Designing a minibinder against a RecO domain protein

A phenylalanine on a surface loop, with a leucine beside it and an arginine nearby, marks this site on the DNA replication/recombination mediator RecO N-terminal domain-containing protein from Nautiliaceae.

Target sequence: MRGFVLSTVRVRDEDLIVRILTRDEVISLYRFYGARHSYINVGYLIDFHIEESAKTTIKRLRHVTQIPFKFLFDMNKTLYFKEYIRLLNKHFTDVSKVDSFYYDSLLKLCENLHERDVKRAIIEHYVSLLEKEGRLHNDFVCFLCERKVEEKIALARSYLPAHEKCIMSSGFEREKLEVLFNEKKSILFSDEEIDRLWRILELGI

Starting binder, 80 residues: GLEEKEEKLKRIQEKVYGSGLDKGEAKYPYQYLETKVEALLKQARATDDPAEKEKLLQQIADVFTQIEDHIEEEEKKAAQ

Computed backbone of the complex, before any changes:
């Protein structure tokens, strides 16, 4: 079976607890001497087997093979992708069953990242995630005062729309956010504006 | 006052994140309500108008009530 490594936690010196996003679940598996293996790392897609343990309820991670992507040869893209996966791992705290959207959309993102600006591609994926979860506020109603935002639209955590004054932050042009939220395209934003959108994403999913 | 509200937010954060109670319903997740409090605190710190500050502190108290009701409901579910 295949899954994205969401996190690794070192236990008993060299063993790992590995948290994996598969197509339909988030699972934690035990890997003896896992800290010795470079192919078990946050953000990797792995092919693996699950083995029952006679001594514990936690199952074992066995026969691991890394499935590579072209973007992994780019250190900068890998850095930003790993940060996004850390945010996703936190978002999936205590989650066990998931919709296939998360695995399928991450796979598509990874297959195309080598040809894309990494922040733009991830931000577009994140907006799709918000929409999938019913959390994308494309009506642009301020989350604090509950009145429509007519001019520049500021974004709080999770791209919650607000008036600039309500959250004391500079906003974005309405037209640019409309294209991003409705079309999932970041083309209208400058690189500086993309950096601002990235910093808001870093506040949490 | 303002310091009291900031201290209360810290106690709530410690309770929620220390106990795993941050798993609210999608409509009103704890993170949404926490974001409201943080934005209102930012406004309250920035204003020099005592009347505006008092209004903001009351709004923060109202959001705390929503957070506390959410925590109580989740604790009841966990006890079942």
């Amino acid at each position: 079976m295949r899954g994205f490594v969401l996190s690794t936690v070192r236990v008993r010196d060299e063993d790992l607890i590995v948290r994996i996003l598969t197509r339909d679940e988030v699972i934690s598996l035990y890997r003896f001497y896992g800290a010795r293996h470079s192919y078990i790392n946050v953000g990797y897609l792995i092919d693996f087997h699950i083995e029952e343990s006679a001594k514990t309820t936690i199952k074992r991670l066995r026969h691991v093979t890394q499935i590579p992507f072209k973007f992994l040869f780019d250190m900068n893209k890998t850095l930003y992708f790993k940060e996004y996966i850390r945010l996703l791992n936190k978002h999936f705290t205590d989650v066990s069953k998931v919709d296939s959207f998360y695995y399928d959309s991450l796979l598509k993102l990874c297959e195309n990242l080598h040809e894309r600006d990494v922040k733009r591609a991830i931000i577009e994926h994140y907006v799709s995630l918000l929409e999938k979860e019913g959390r994308l506020h494309n009506d642009f109603v301020c989350f604090l005062c509950e009145r429509k935002v007519e001019e520049k639209i500021a974004l709080a955590r999770s791209y919650l729309p607000a008036h600039e004054k309500c959250i004391m932050s500079s906003g974005f042009e309405r037209e640019k956010l409309e294209v991003l939220f409705n079309e999932k395209k970041s083309i209208l934003f400058s690189d500086e504006e993309i950096d601002r959108l990235w910093r808001i994403l870093e506040l949490g999913i | 006052g303002l310091e009291e509200k900031e201290e209360k937010l810290k106690r709530i954060q410690e309770k929620v994140y220390g106990s795993g109670l941050d798993k609210g319903e999608a409509k009103y997740p704890y993170q949404y309500l926490e974001t409201k409090v943080e934005a209102l605190l930012k406004q309250a710190r920035a204003t020099d108008d005592p009347a505006e500050k008092e209004k903001l502190l009351q709004q923060i108290a109202d959001v705390f009530t929503q957070i506390e009701d959410h925590i109580e409901e989740e604790e009841k579910k966990a006890a079942q």

The binder's second helix initially lies across target Phe143, Leu144, Arg157, Leu160 and Met168. All structures and binding effects here, however believable, are computed rather than measured. Each candidate makes substitutions in the reference, the best binder so far, and is judged against it.

1. Q: What does changing threonine 35 to isoleucine, in the second helix, do?

A: Predicted binding is stronger, and this candidate becomes the reference. Threonine touches only target Phe143, whereas isoleucine also reaches Arg157 and Leu160, so a larger nonpolar side chain probably fills this patch better. The binder also shifts, bringing its loop residue Leu21 against target Phe92, Val95 and Asp99.

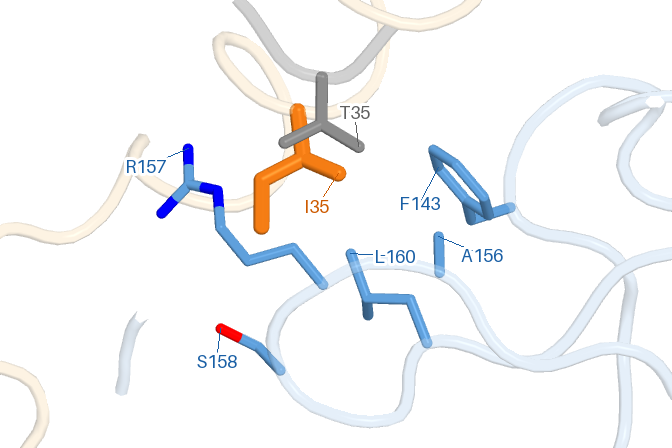
Threonine 35 to isoleucine, with the old side chain gray, the new one orange, and target residues including Phe143, Arg157 and Leu160 blue. Dashes in these pictures mark polar contacts in a single prediction; the text goes by what most predictions agree on, which may be fewer bonds.

2. Q: How does the second helix take lysine 27 to asparagine, glutamine 31 to serine, lysine 36 to phenylalanine and glutamine 43 to valine?

A: The calculation strongly disfavors the set and finds no reliable placement. The original residues hydrogen-bond to target His91, Thr93, Arg135 and Cys166 and rest against Phe143 and Leu144. This candidate cannot show which substitution matters.

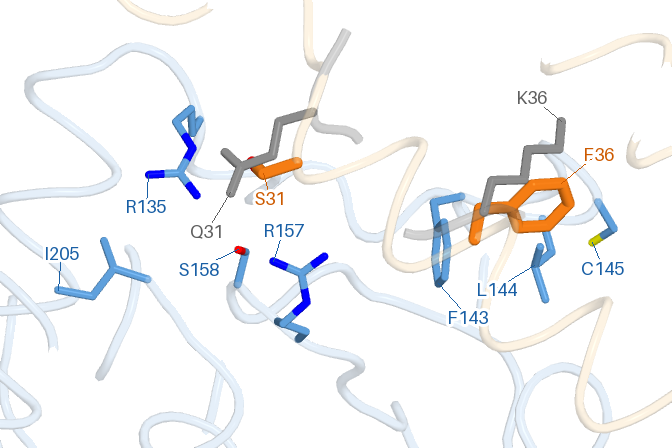
Lysine 36 to phenylalanine and glutamine 31 to serine, overlaid on the reference pose near target Arg135, Phe143 and Leu144.

3. Q: What follows from lysine 36 to leucine alone?

A: Predicted binding is much weaker. Leucine still meets target Phe143 and Leu144, but the binder moves and its Leu21 loses contacts. Lysine's charge may matter, since target Glu146 lies nearby.

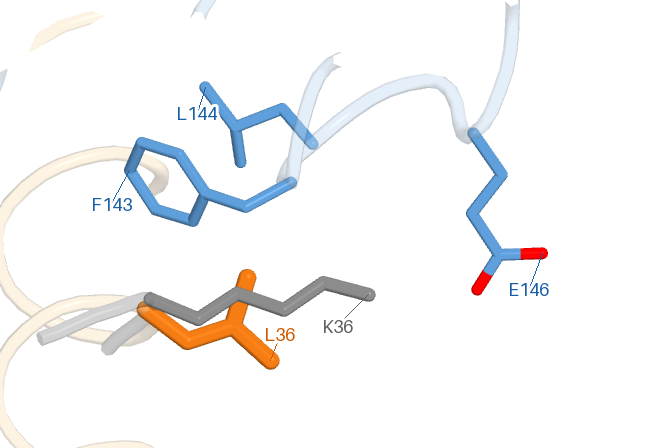
Lysine 36 to leucine beside target Phe143, Leu144 and Glu146.

4. Q: How do glutamine 31 to alanine and lysine 42 to asparagine fare together in the second helix?

A: The pair is disfavored by the calculation. Position 31 gives up its hydrogen bond to target Arg135, and position 42 now only grazes Met168. Both replacements may be too short, though their effects are not separated.

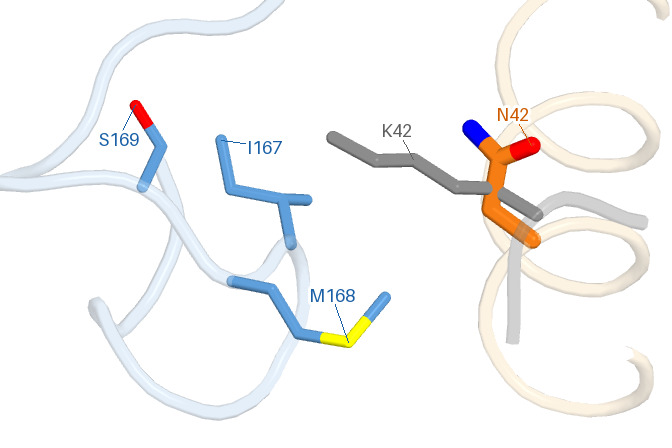
Lysine 42 to asparagine near target Ile167, Met168 and Ser169.

5. Q: What about isoleucine 35 to aspartate with lysine 42 to isoleucine?

A: Predicted binding is essentially unchanged, so the reference stays. In a shifted pose, Asp35 leaves target Phe143 and forms a salt bridge with Arg135, while position 42 trades Met168 for Arg157 and Leu203. The new contacts may offset those lost.

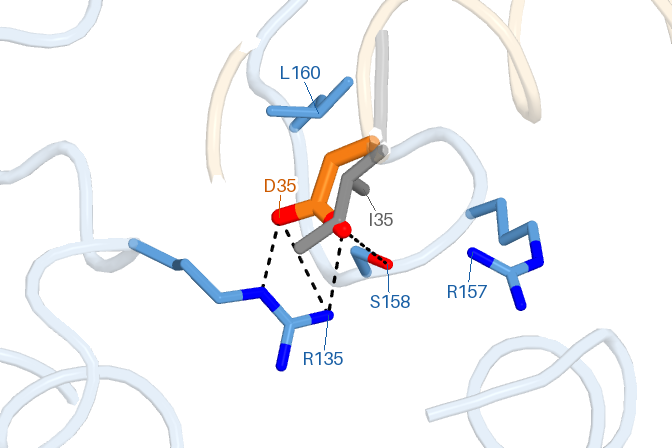
Isoleucine 35 to aspartate near target Arg135, Ser158 and Leu160, with the old binder overlaid on the new pose.

6. Q: What comes of tyrosine 32 to phenylalanine, isoleucine 35 to tyrosine, lysine 36 to methionine and alanine 39 to glutamate?

A: This candidate is heavily disfavored, with no dependable modelled complex. It rewrites the helix face that meets target Phe143, Leu144 and Leu160. Added bulk or misplaced charge could be responsible.

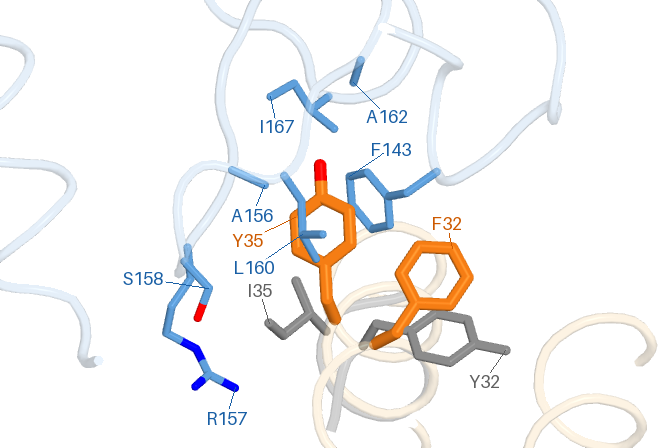
Isoleucine 35 to tyrosine and tyrosine 32 to phenylalanine, overlaid on the reference pose near target Phe143, Arg157 and Leu160.

7. Q: What is the effect of glutamate 25 to lysine plus tyrosine 32 to isoleucine, both in the second helix?

A: The calculation has no clear preference, and neither is kept. Position 25 loses only a faint touch on target Tyr102 and Glu133, while Ile32 sits more fully against Leu160 than tyrosine does. Gains and losses elsewhere appear to balance.

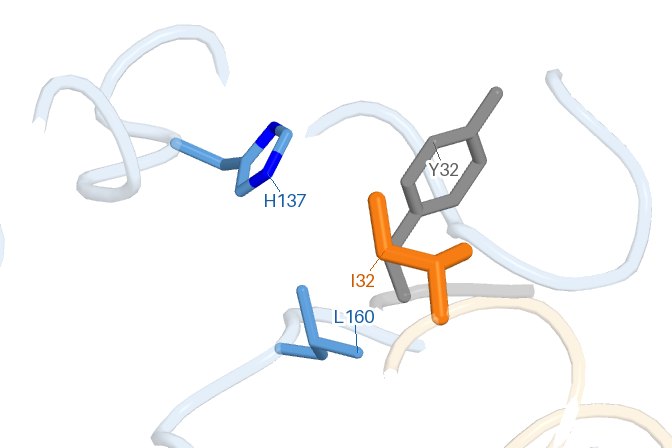
Tyrosine 32 to isoleucine beside target His137 and Leu160.

8. Q: How does tyrosine 32 to arginine do alongside alanine 39 to valine?

A: Much weaker binding is predicted. Arg32 gains a salt bridge with target Glu146, but position 39 moves from Leu144 to Ile167, and the shifted binder loses loop contacts with target Val95, Lys97 and Asp99. An attractive new pairing need not improve the whole interface.

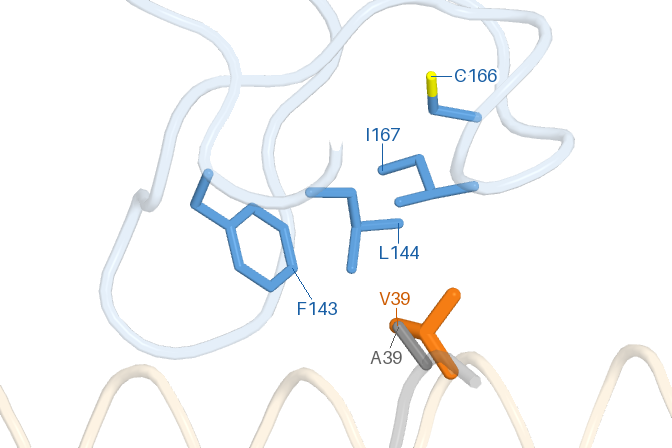
Alanine 39 to valine near target Phe143, Leu144 and Ile167.

9. Q: What does lysine 36 to phenylalanine do by itself?

A: It is strongly disfavored by the calculation. Lysine lies along target Phe143 and Leu144, yet with an aromatic ring there, no convincing pose emerges. This substitution could alone account for candidate 2, and with the leucine result it suggests that the position needs flexibility or positive charge.

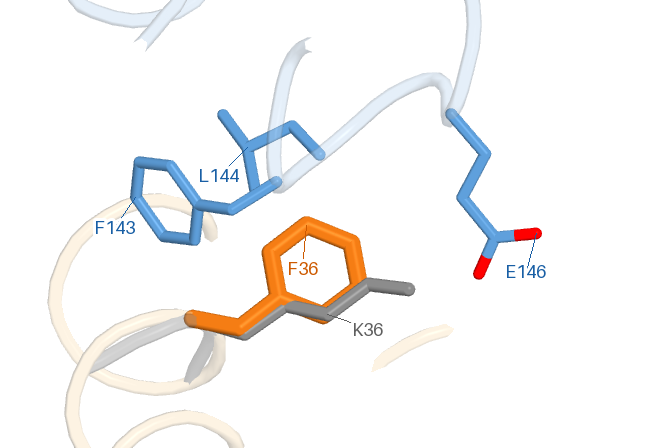
Lysine 36 to phenylalanine, overlaid on the reference pose beside target Phe143, Leu144 and Glu146.

10. Q: What happens when leucine 21 to asparagine and lysine 23 to asparagine, in the loop, join glutamine 31 to phenylalanine and isoleucine 35 to phenylalanine?

A: Predicted binding is far weaker. Phe35 keeps isoleucine's partners, but the pose changes and the other three positions lose steady contact. Losing Leu21's packing around target Phe92 and Gln31's hydrogen bond to target Arg135 may both contribute.

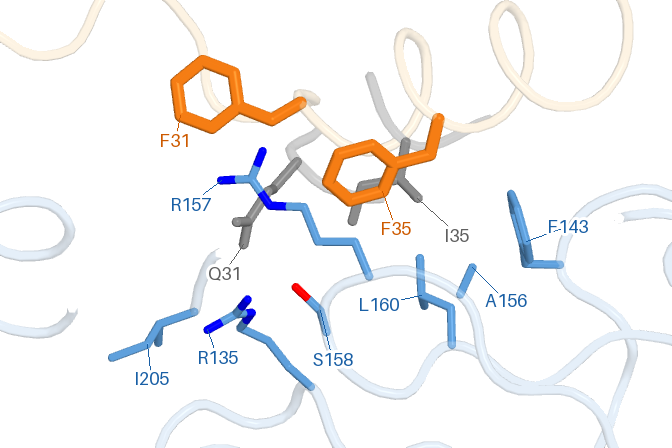
Isoleucine 35 to phenylalanine and glutamine 31 to phenylalanine near target Arg135, Phe143 and Arg157.

11. Q: How does the second helix respond to glutamate 25 to arginine, tyrosine 28 to phenylalanine, proline 29 to lysine and glutamine 43 to arginine?

A: The calculation favors this candidate, and all four substitutions enter the reference. Position 28, previously unengaged, now rests on target Glu133 and Arg135. Position 43 exchanges a hydrogen bond to target Cys166 for packing against Cys166 and Met168. Arg25 and Lys29 make no lasting contact, though removing proline may steady the helix. The binder shifts, shedding Leu21 contacts, and no single substitution can take the credit.

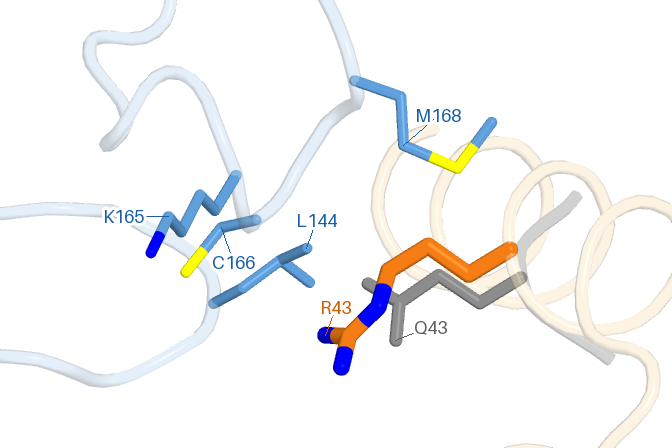
Glutamine 43 to arginine near target Leu144, Cys166 and Met168.

12. Q: What results from glutamate 6 to leucine in the first helix and aspartate 22 to leucine in the loop?

A: Stronger binding is predicted, and both are carried forward. Neither position holds a contact with the target before or after, so the contacts leave this gain unexplained.

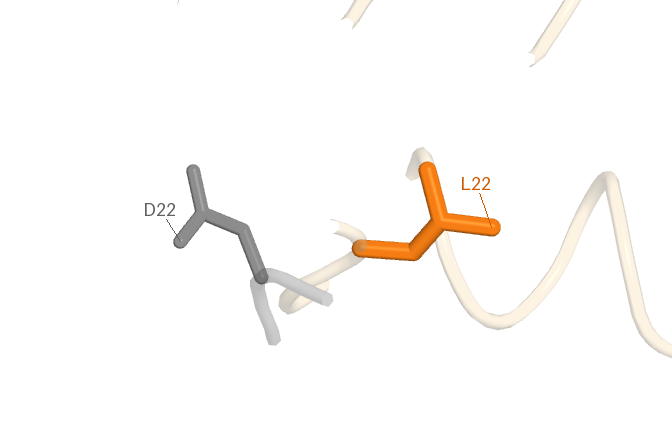
Aspartate 22 to leucine, with no target residue close enough to draw.

13. Q: What of glycine 20 to tyrosine, in the loop, with isoleucine 35 to tyrosine?

A: Predicted binding is weaker. Tyr20 settles against target Thr93 and Asp94, where glycine only brushes the latter, but position 35 loses Phe143. The salt bridge from binder Glu34 to target Arg157 also disappears. Tyrosine may fit position 35 poorly, although it is not tested alone.

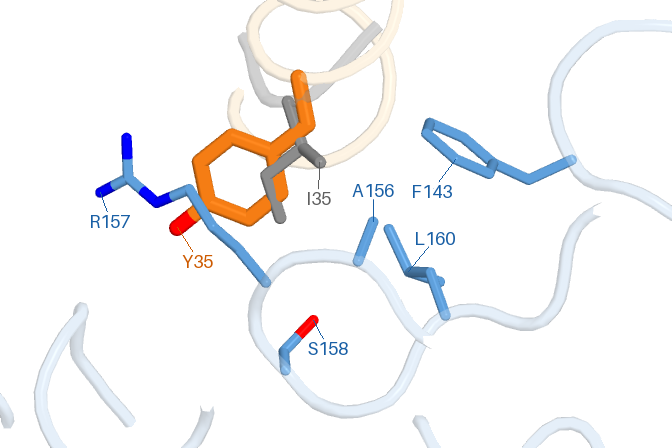
Isoleucine 35 to tyrosine beside target Phe143, Arg157 and Leu160.

14. Q: What does isoleucine 35 to threonine do in the current reference?

A: The reversal is sharply disfavored by the calculation. Without isoleucine spanning target Phe143, Arg157 and Leu160, the binder has no trustworthy placement. The substitutions adopted since candidate 1 apparently cannot replace that packing.

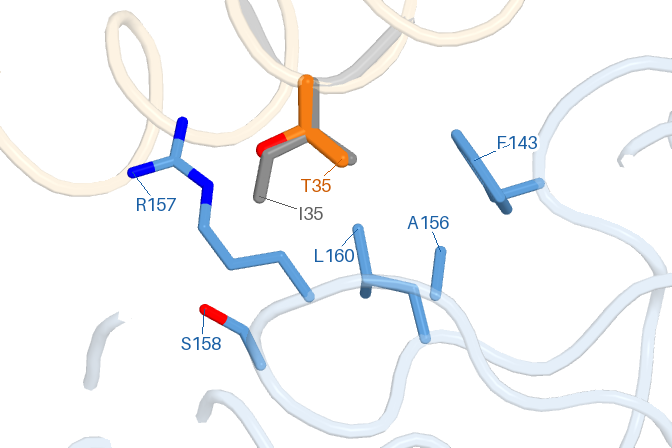
Isoleucine 35 to threonine, overlaid on the reference pose near target Phe143, Arg157 and Leu160.

15. Q: How do lysine 23 to arginine, isoleucine 35 to alanine, glutamate 38 to aspartate and arginine 43 to glutamine fare?

A: Binding is predicted to be much weaker, and the pose is uncertain. In the reference, Lys23 hydrogen-bonds to target Asp94, Glu38 pairs with target Arg157, and Arg43 lies on target Cys166 and Met168. Shrinking Ile35 is a plausible cause, but the other substitutions may share the blame.

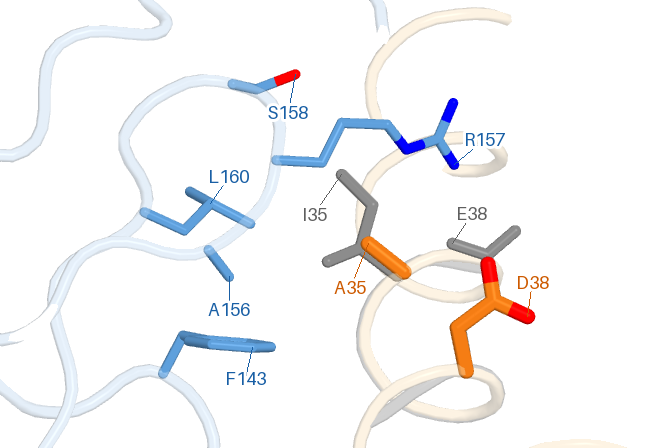
Isoleucine 35 to alanine and glutamate 38 to aspartate, overlaid on the reference pose near target Phe143, Arg157 and Leu160.

The best design overall is candidate 12, which carries the substitutions of candidates 1, 11 and 12 and has far stronger predicted binding than the start.

Final sequence: GLEEKLEKLKRIQEKVYGSGLLKGRAKFKYQYLEIKVEALLKRARATDDPAEKEKLLQQIADVFTQIEDHIEEEEKKAAQ

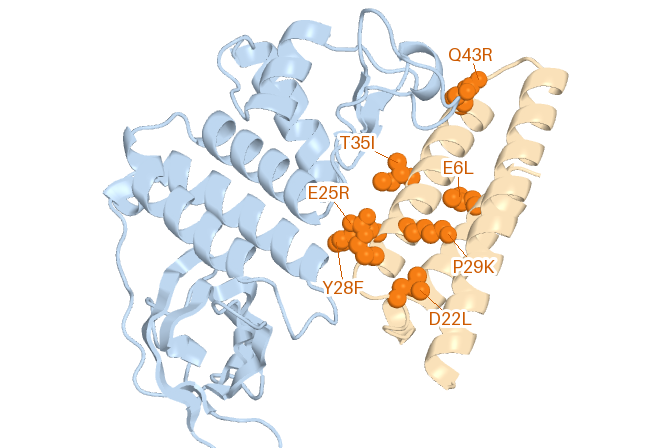
The final complex, with the target pale blue, the binder pale orange and side chains that differ from the start as orange spheres.

The predictions favor a helix that covers target Phe143, Leu144 and Leu160. The evidence is clearest for a medium-sized nonpolar isoleucine at binder position 35 and for lysine at 36, which in the final model combines packing with a salt bridge to target Glu146. Binder Tyr32, Ala39 and Leu40 complete this patch.

Support for the surrounding positions is less direct. Acidic Glu34 and Glu38 on the binder pair with target Arg157, the long chains of binder Lys42 and Arg43 reach target Met168, and aromatic binder Phe28 lies against target His91, Glu133 and Arg135.

The calculations argue against threonine at 35 and leucine or phenylalanine at 36. They also disfavor combinations that put alanine or an aromatic ring at 35, enlarge Ala39 or replace Gln31.